# Side-chain requirements of a minibinder against a Gracilibacillus competence protein

The target is a competence protein from Gracilibacillus, possibly a single domain of it.

Target sequence: MRNNYRITPDTMAIFPLYDAMYQSSILEYDQIISSEERPIDIIQENCLHYGSSYHGRKVAVQHHLEFRQKIPVPIQPTQNIYTFPTQSTTSFDCIWLFFHAIKYIENKEQQSTITFINGQTVNMETSYYTIQKQYNRTGMVKVLMEQLM

Starting binder: HDDEERERRIEPAFENFVRAQARYVEAFTEFTEAEKAGRRVSREEKRRVRRRLRIKNADLIEAGEEFLKALQ

A model of the two together, with the target as the first chain:
Amino acid sequence: MRNNYRITPDTMAIFPLYDAMYQSSILEYDQIISSEERPIDIIQENCLHYGSSYHGRKVAVQHHLEFRQKIPVPIQPTQNIYTFPTQSTTSFDCIWLFFHAIKYIENKEQQSTITFINGQTVNMETSYYTIQKQYNRTGMVKVLMEQLM
Amino acid sequence: HDDEERERRIEPAFENFVRAQARYVEAFTEFTEAEKAGRRVSREEKRRVRRRLRIKNADLIEAGEEFLKALQ
């Protein structure tokens, strides 16, 4: 039985891998972890771990903020853990980014560059406007969740 | 008339929300650095950055509330 990856305040991003053994590369503040779980499976299991289903969380967000696609997900509001997908959650290229871990997003030479709070950077194929929009939407989810607490 | 007035309220509220996010991120970065530094940072400094973070978080929530109200 393999251990499920636990999302914590150190989690910064979850990248899909195209590998038979490892399905995710997880960027943490101090390390990189490989997981046999797919990114969406990590998200779904951690939603359950923290108290409710992924689907229920998505529906609650949609109810309050009228988002239709790429819904940001509160994982554990009491630990300030919120995540958003970079594209369709069924896409093999979907990356999950964590709101607390992003320092800035830049549009450099028509490429999105994300700088995380530990100073590391990644270049994204997803457009700057999409990443910035998703980030702002996740901030709204944080506002909503803190009002409800 | 009403649509134009609503848009005039929405844009400043959104800009303020985005600015509050940036200030919050700045405070959160300082907080995270202090926590990761452990004993290399004094308890007094850790208390100061935690207080600043609470203030910036409250500012963000207030700005977010105003933006959500403007959308309605």
């Amino acid at each position: 039985m393999r251990n499920n990856y636990r999302i914590t305040p150190d989690t910064m991003a979850i990248f899909p891998l195209y590998d038979a053994m490892y399905q995710s590369s997880i960027l943490e503040y101090d390390q990189i972890i490989s997981s046999e779980e797919r990114p969406i499976d990590i998200i779904q299991e951690n939603c359950l771990h923290y108290g409710s289903s992924y689907h229920g969380r998505k529906v609650a967000v949609q109810h309050h903020l009228e988002f239709r696609q790429k819904i940001p997900v509160p994982i554990q509001p009491t630990q300030n853990i919120y995540t958003f997908p970079t594209q369709s959650t069924t896409s093999f290229d979907c990356i999950w980014l964590f709101f607390h871990a992003i320092k800035y997003i830049e549009n450099k030479e028509q490429q999105s560059t994300i700088t995380f709070i530990n100073g590391q950077t990644v270049n994204m194929e997803t457009s700057y406007y999409t990443i910035q929009k998703q980030y702002n939407r996740t901030g709204m989810v944080k506002v909503l969740m803190e009002q409800l607490m | 008339h009403d649509d134009e007035e609503r848009e005039r309220r929405i844009e400043p509220a959104f800009e303020n929300f985005v600015r509050a996010q940036a200030r919050y991120v700045e405070a959160f970065t300082e907080f995270t650095e202090a926590e990761k530094a452990g004993r290399r940072v004094s308890r007094e400094e850790k208390r100061r950055v935690r207080r600043r973070l609470r203030i910036k978080n409250a500012d963000l929530i207030e700005a977010g509330e105003e933006f959500l109200k403007a959308l309605q």

All structures and effects on binding described here are inferred by computation, not observed in experiments.

## The central and outer contacts of both helices

The first binder mutant, Phe28→Tyr + Thr29→His + Asn57→Trp, underperforms the starting design by a wide margin in silico. Originally, Phe28 and Thr29 on helix 1 rest against target His100 and Lys103, while Asn57 on helix 2 hydrogen-bonds to target Lys142 and Glu146. The mutant cannot be placed reliably. Every replacement is larger, so crowding is plausible, but no single mutation can be blamed.

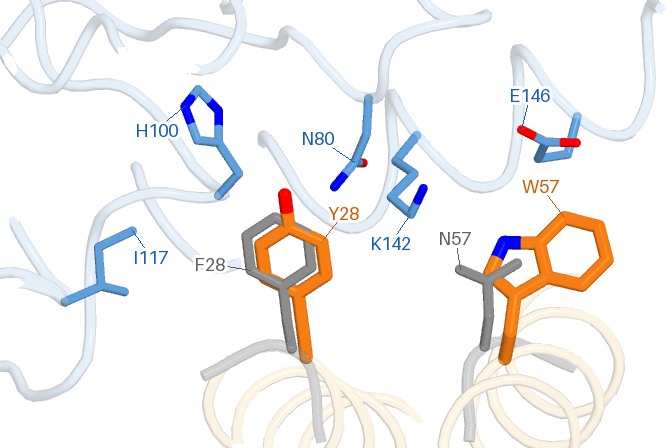
Asn57→Trp and Phe28→Tyr near target His100, Lys142 and Glu146, with old side chains gray, new ones orange and target residues blue. Here and below, any dashes link polar atoms that lie close in one sampled model; the discussion ignores those that don't recur across predictions.

Lys36→Val + Ile61→His is expected to reduce affinity sharply, and yields no dependable complex. Valine cannot reproduce the salt bridges from Lys36 to target Asp10 and Asp30, and histidine puts a polar ring where Ile61 meets target Val143 and Glu146. Either change could contribute.

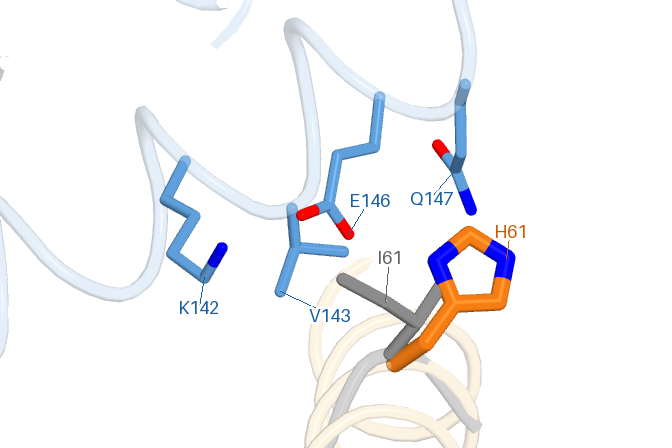
Ile61→His beside target Lys142, Val143, Glu146 and Gln147.

Phe28→His + Lys36→His + Leu68→Phe outperforms the starting design in silico and becomes the running best. His28 still lies against target His100 and adds a hydrogen bond to its backbone. Where Leu68 only grazes target Leu65, Met140, Val143 and Gln147, Phe68 settles against them, suggesting that the larger ring better fills this mostly hydrophobic patch. His36 keeps contact with target Tyr29 but gives up the salt bridges, which are evidently dispensable in this combination.

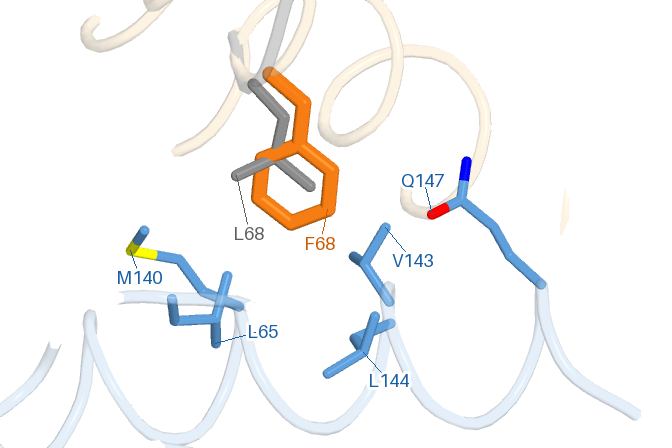
Leu68→Phe among target Leu65, Met140, Val143, Leu144 and Gln147.

## The polar contacts with target Asn80, Asn136 and Lys142

Relative to this running best, Tyr24→Asp + Asn57→Val is expected to hurt considerably. Tyr24 hydrogen-bonds to target Asn80 and lies along target Lys142, and aspartate exchanges both for a salt bridge to that lysine. Val57 loses the asparagine's hydrogen bonds and only brushes target Glu146. Although binder His28 picks up a bond to target Asn80, the new polar contacts apparently cannot compensate.

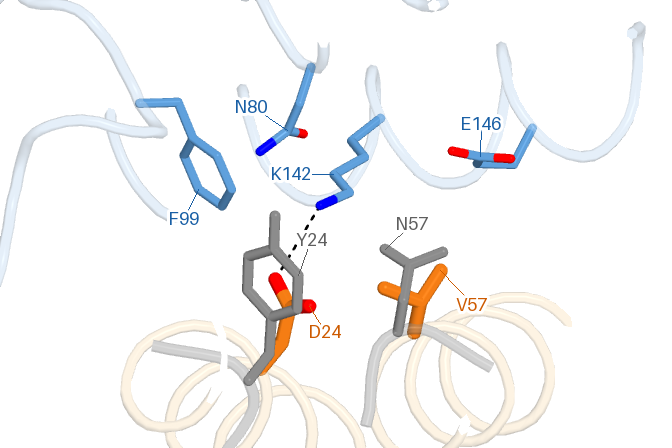
Tyr24→Asp and Asn57→Val with target Asn80, Phe99, Lys142 and Glu146.

The mutant Val18→His + Gln21→Thr underperforms in silico. Position 18 stays at the margin of the interface with either residue. Gln21 touches target Phe99 and hydrogen-bonds to target Asn136, whereas Thr21 contacts target Tyr135 instead. Threonine may simply be too short to make that bond.

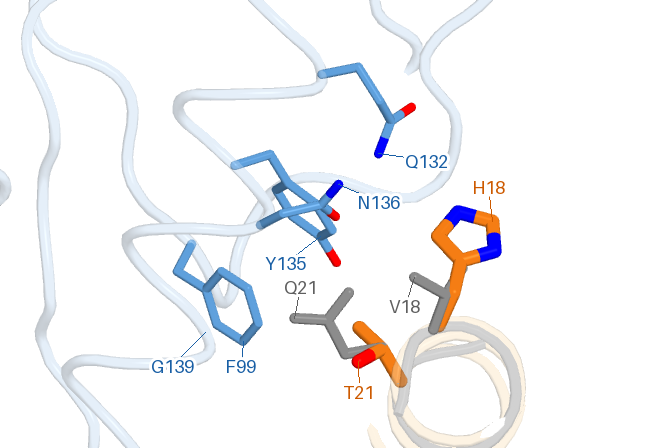
Gln21→Thr and Val18→His near target Phe99, Gln132, Tyr135 and Asn136.

## The target helix around Met140 and Val143

Leu60→Phe + Glu65→Gly is expected to enhance affinity, and both mutations are carried forward. Leu60 leans on target Lys142, while Phe60 also reaches target Phe99, Gly139 and Val143, probably using the space that glycine leaves on the helix surface. Gly65 forfeits the glutamate's hydrogen bond and packing with target Gln147, and binder Phe68 gains target Leu144. Broader hydrophobic contact is a likely explanation, though neither mutation is tested alone.

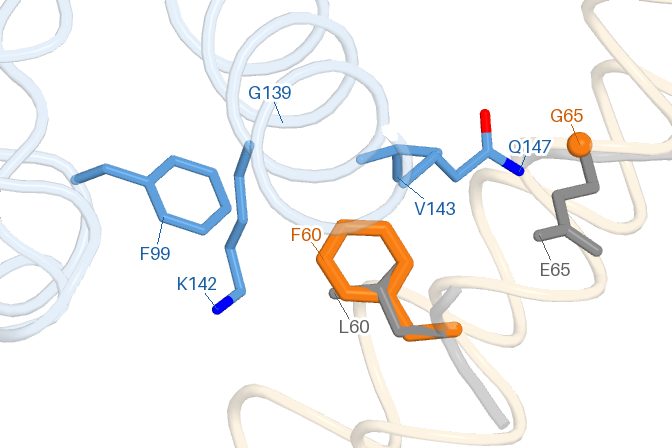
Leu60→Phe and Glu65→Gly with target Phe99, Gly139, Lys142, Val143 and Gln147.

With Phe17→Leu + Ile61→Glu, a large reduction in affinity is expected. Phe17 covers target Gly139 and Met140, but leucine scarcely reaches the methionine. Glu61 makes a backbone-mediated hydrogen bond with target Gln147, yet leaves target Val143 and brings its negative charge close to target Glu146. Binder Phe68 also shifts from target Met140 to Gln147. Repulsion and poorer packing may act together.

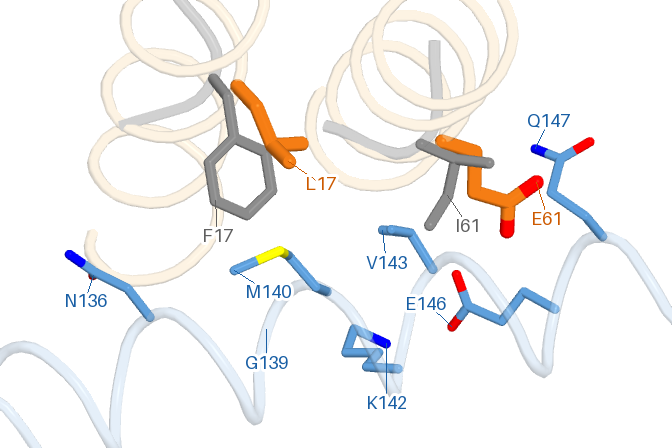
Ile61→Glu and Phe17→Leu beside target Gly139, Met140, Val143 and Glu146.

Tyr24→Arg + Asn57→Ser severely underperforms in silico, with no trustworthy binding geometry. Arginine would place a positive charge where the tyrosine ring meets target Lys142, and serine may be too short to bridge target Lys142 and Glu146 as asparagine does. Because these positions again change together, their contributions remain entangled.

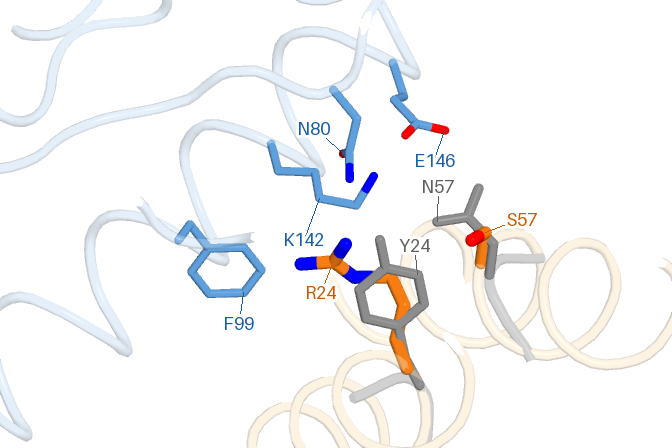
Tyr24→Arg and Asn57→Ser overlaid on the earlier design's pose, near target Asn80, Lys142 and Glu146.

His36→Leu + Ile61→Tyr is expected to hurt greatly. The mutations remove the imidazole lying against target Tyr29 and introduce a long aromatic side chain where isoleucine fits against target Val143 and Glu146. Tyrosine may be too bulky there, but the modelled complex is too uncertain to show it.

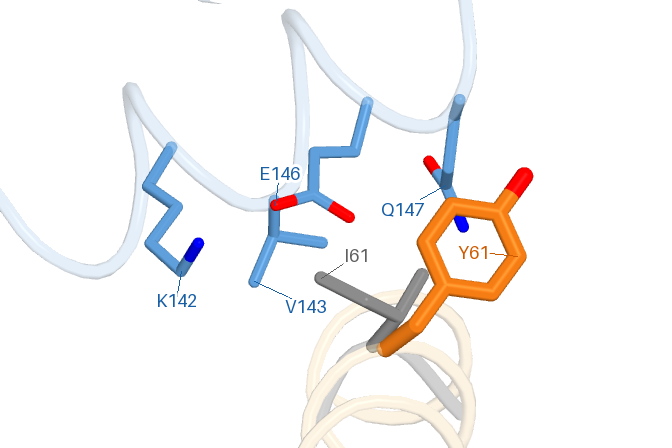
Ile61→Tyr superimposed on the earlier design's pose, beside target Val143 and Glu146.

In silico, His36→Glu + Phe60→Asn + Phe68→His heavily underperforms the running best. No reliable arrangement emerges, so the explanation rests on the old contacts. The phenylalanines that flank target Val143 both become polar, presumably weakening hydrophobic burial, and Glu36 could be repelled by target Asp10 and Asp30, the partners of the original lysine.

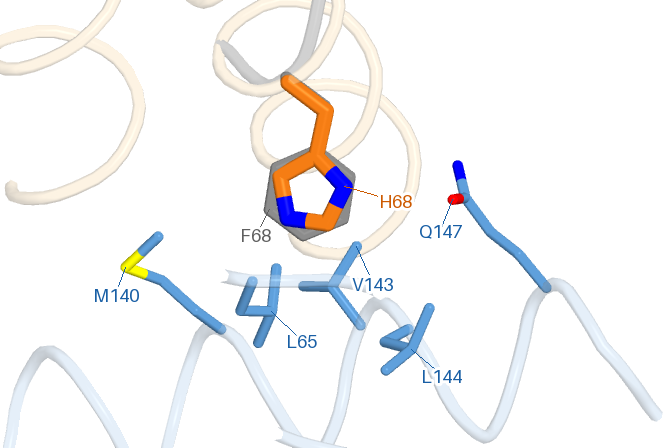
Phe68→His laid onto the earlier design's pose, among target Leu65, Met140, Val143 and Leu144.

Ile61→Leu + Gly64→Lys + Phe68→Val is expected to reduce affinity substantially, and the binder's placement is unresolved. Gly64 sits just within reach of target Val143, where lysine may find little room. Valine probably cannot span target Leu65, Met140, Val143 and Leu144 as Phe68 does, while leucine alters the branching at position 61.

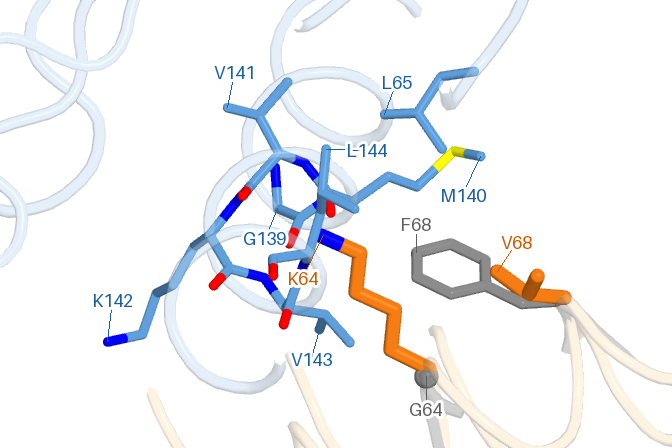
Phe68→Val and Gly64→Lys overlaid on the earlier design's pose, with target Leu65, Met140 and Val143.

## Helix 1 and its neighbors on helix 2

The pair His28→Asn + Asn57→Lys falls far below the running best in silico and gives no credible bound structure. Asparagine lacks the ring that His28 sets against target His100. Lys57 could in principle pair with target Glu146, but it would also approach target Lys142. A neutral amide, able to donate and accept hydrogen bonds, seems better suited to these opposite charges.

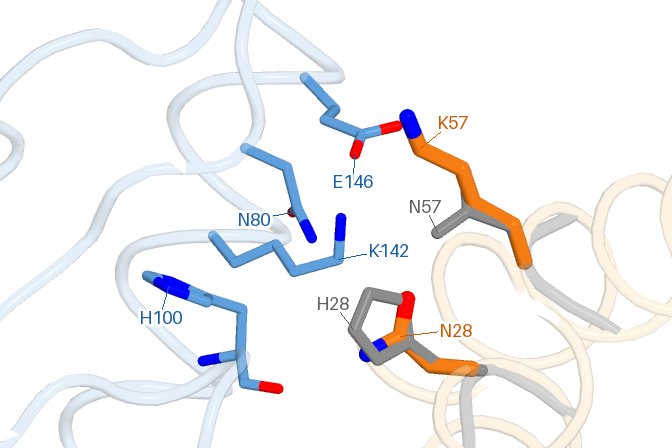
Asn57→Lys and His28→Asn placed on the earlier design's pose, near target His100, Lys142 and Glu146.

Val18→Tyr + Ile61→Val is expected to hurt. Tyr18 finds no stable partner, and the shorter Val61 retains target Glu146 but loses target Val143. Binder Phe17 moves from target Gly139 to Val143, and binder Gln21 loses its hold on target Tyr135 and Asn136. These losses appear to outweigh a new hydrogen bond from binder His36 to target Asp10.

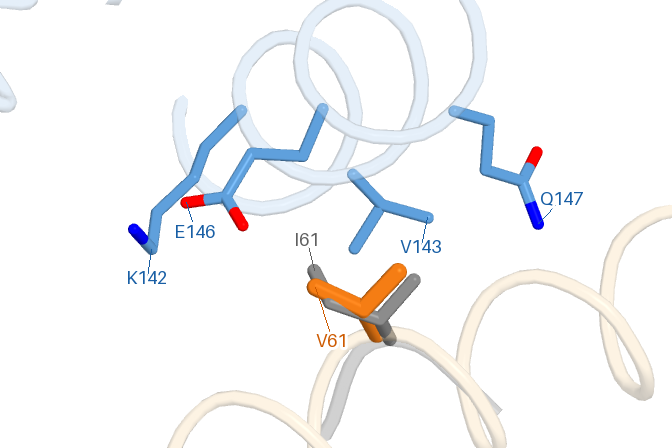
Ile61→Val with target Lys142, Val143, Glu146 and Gln147.

Val25→Ala + Glu33→Gln is expected to help, and this mutant becomes the running best. Alanine largely withdraws from target Lys103, against which valine rests. Glu33 merely skims that lysine, whereas Gln33 hydrogen-bonds to the backbone of target Ile117, possibly because its amide supplies a donor. Binder Tyr24 and Thr29 gain packing with target Phe99 and Ile117, respectively, and binder His36 bonds to target Asp10. Together, the mutations may let helix 1 seat more closely.

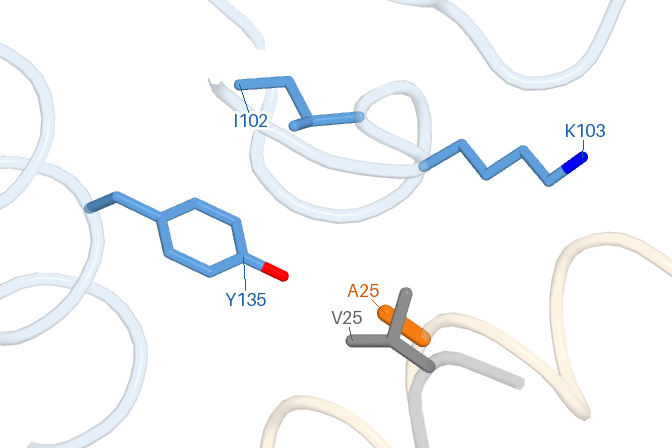
Val25→Ala beside target Ile102, Lys103 and Tyr135.

Arg6→Lys + Phe31→Tyr + Asp59→Glu leaves predicted affinity essentially unchanged and is not retained. None of these positions engages the target consistently before or after mutation, and each replacement is chemically conservative.

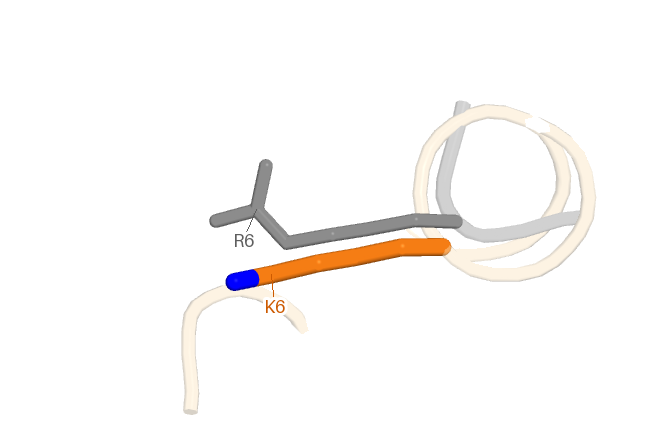
Arg6→Lys, with no target residue near enough to be drawn.

Phe17→Leu + Tyr24→Trp underperforms by a large margin in silico. Leu17 again loses target Gly139 and hardly meets target Met140. Trp24 keeps none of the tyrosine's contacts with target Asn80, Phe99 and Lys142, and binder Phe68 loses target Leu144. Aromatic character alone therefore seems insufficient to hold the contacts at position 24.

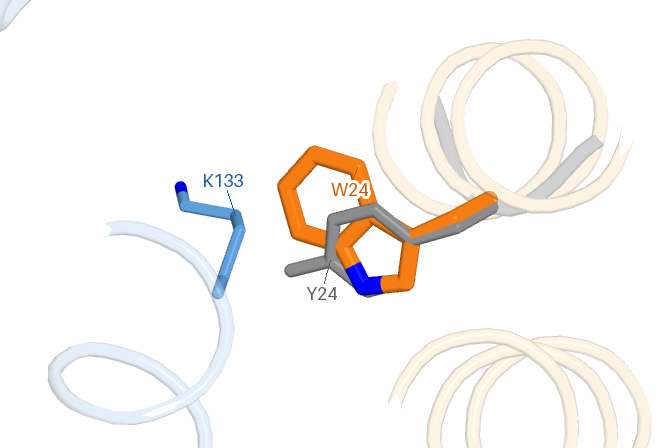
Tyr24→Trp near target Lys133, with the earlier binder laid onto the mutant's pose.

## The interface as a whole

The best design overall carries Val25→Ala + Phe28→His + Glu33→Gln + Lys36→His + Leu60→Phe + Glu65→Gly + Leu68→Phe. It far outperforms the starting design in silico, and its interface is predicted with confidence.

Final binder: HDDEERERRIEPAFENFVRAQARYAEAHTEFTQAEHAGRRVSREEKRRVRRRLRIKNADFIEAGGEFFKALQ

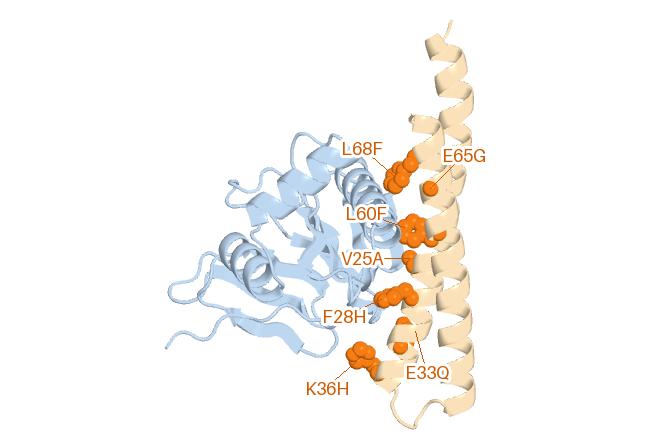
The final complex, with the target pale blue, the binder pale orange and side chains that differ from the start as orange spheres.

The predictions favor broad hydrophobic coverage of the target helix from Gly139 to Leu144, supplied by binder phenylalanines at 17, 60, 67 and 68 and isoleucine at 61. Around this core they favor neutral hydrogen-bonding side chains of suitable reach: Gln21 for target Asn136, Tyr24 for target Asn80, and Asn57 for target Lys142 and Glu146. Farther along helix 1, His28 and Gln33 bond to the target backbone at His100 and Ile117, Thr29 and Thr32 rest on target Ile117, and His36 meets target Asp10 and Tyr29.

The predictions disfavor smaller or polar replacements at binder positions 17, 60 and 68, like charges beside target Lys142 or Glu146, and departures from Tyr24, Asn57 or Ile61, while conservative changes outside the interface bring no computed gain. Since every mutant combines several mutations, each single-position preference remains an inference.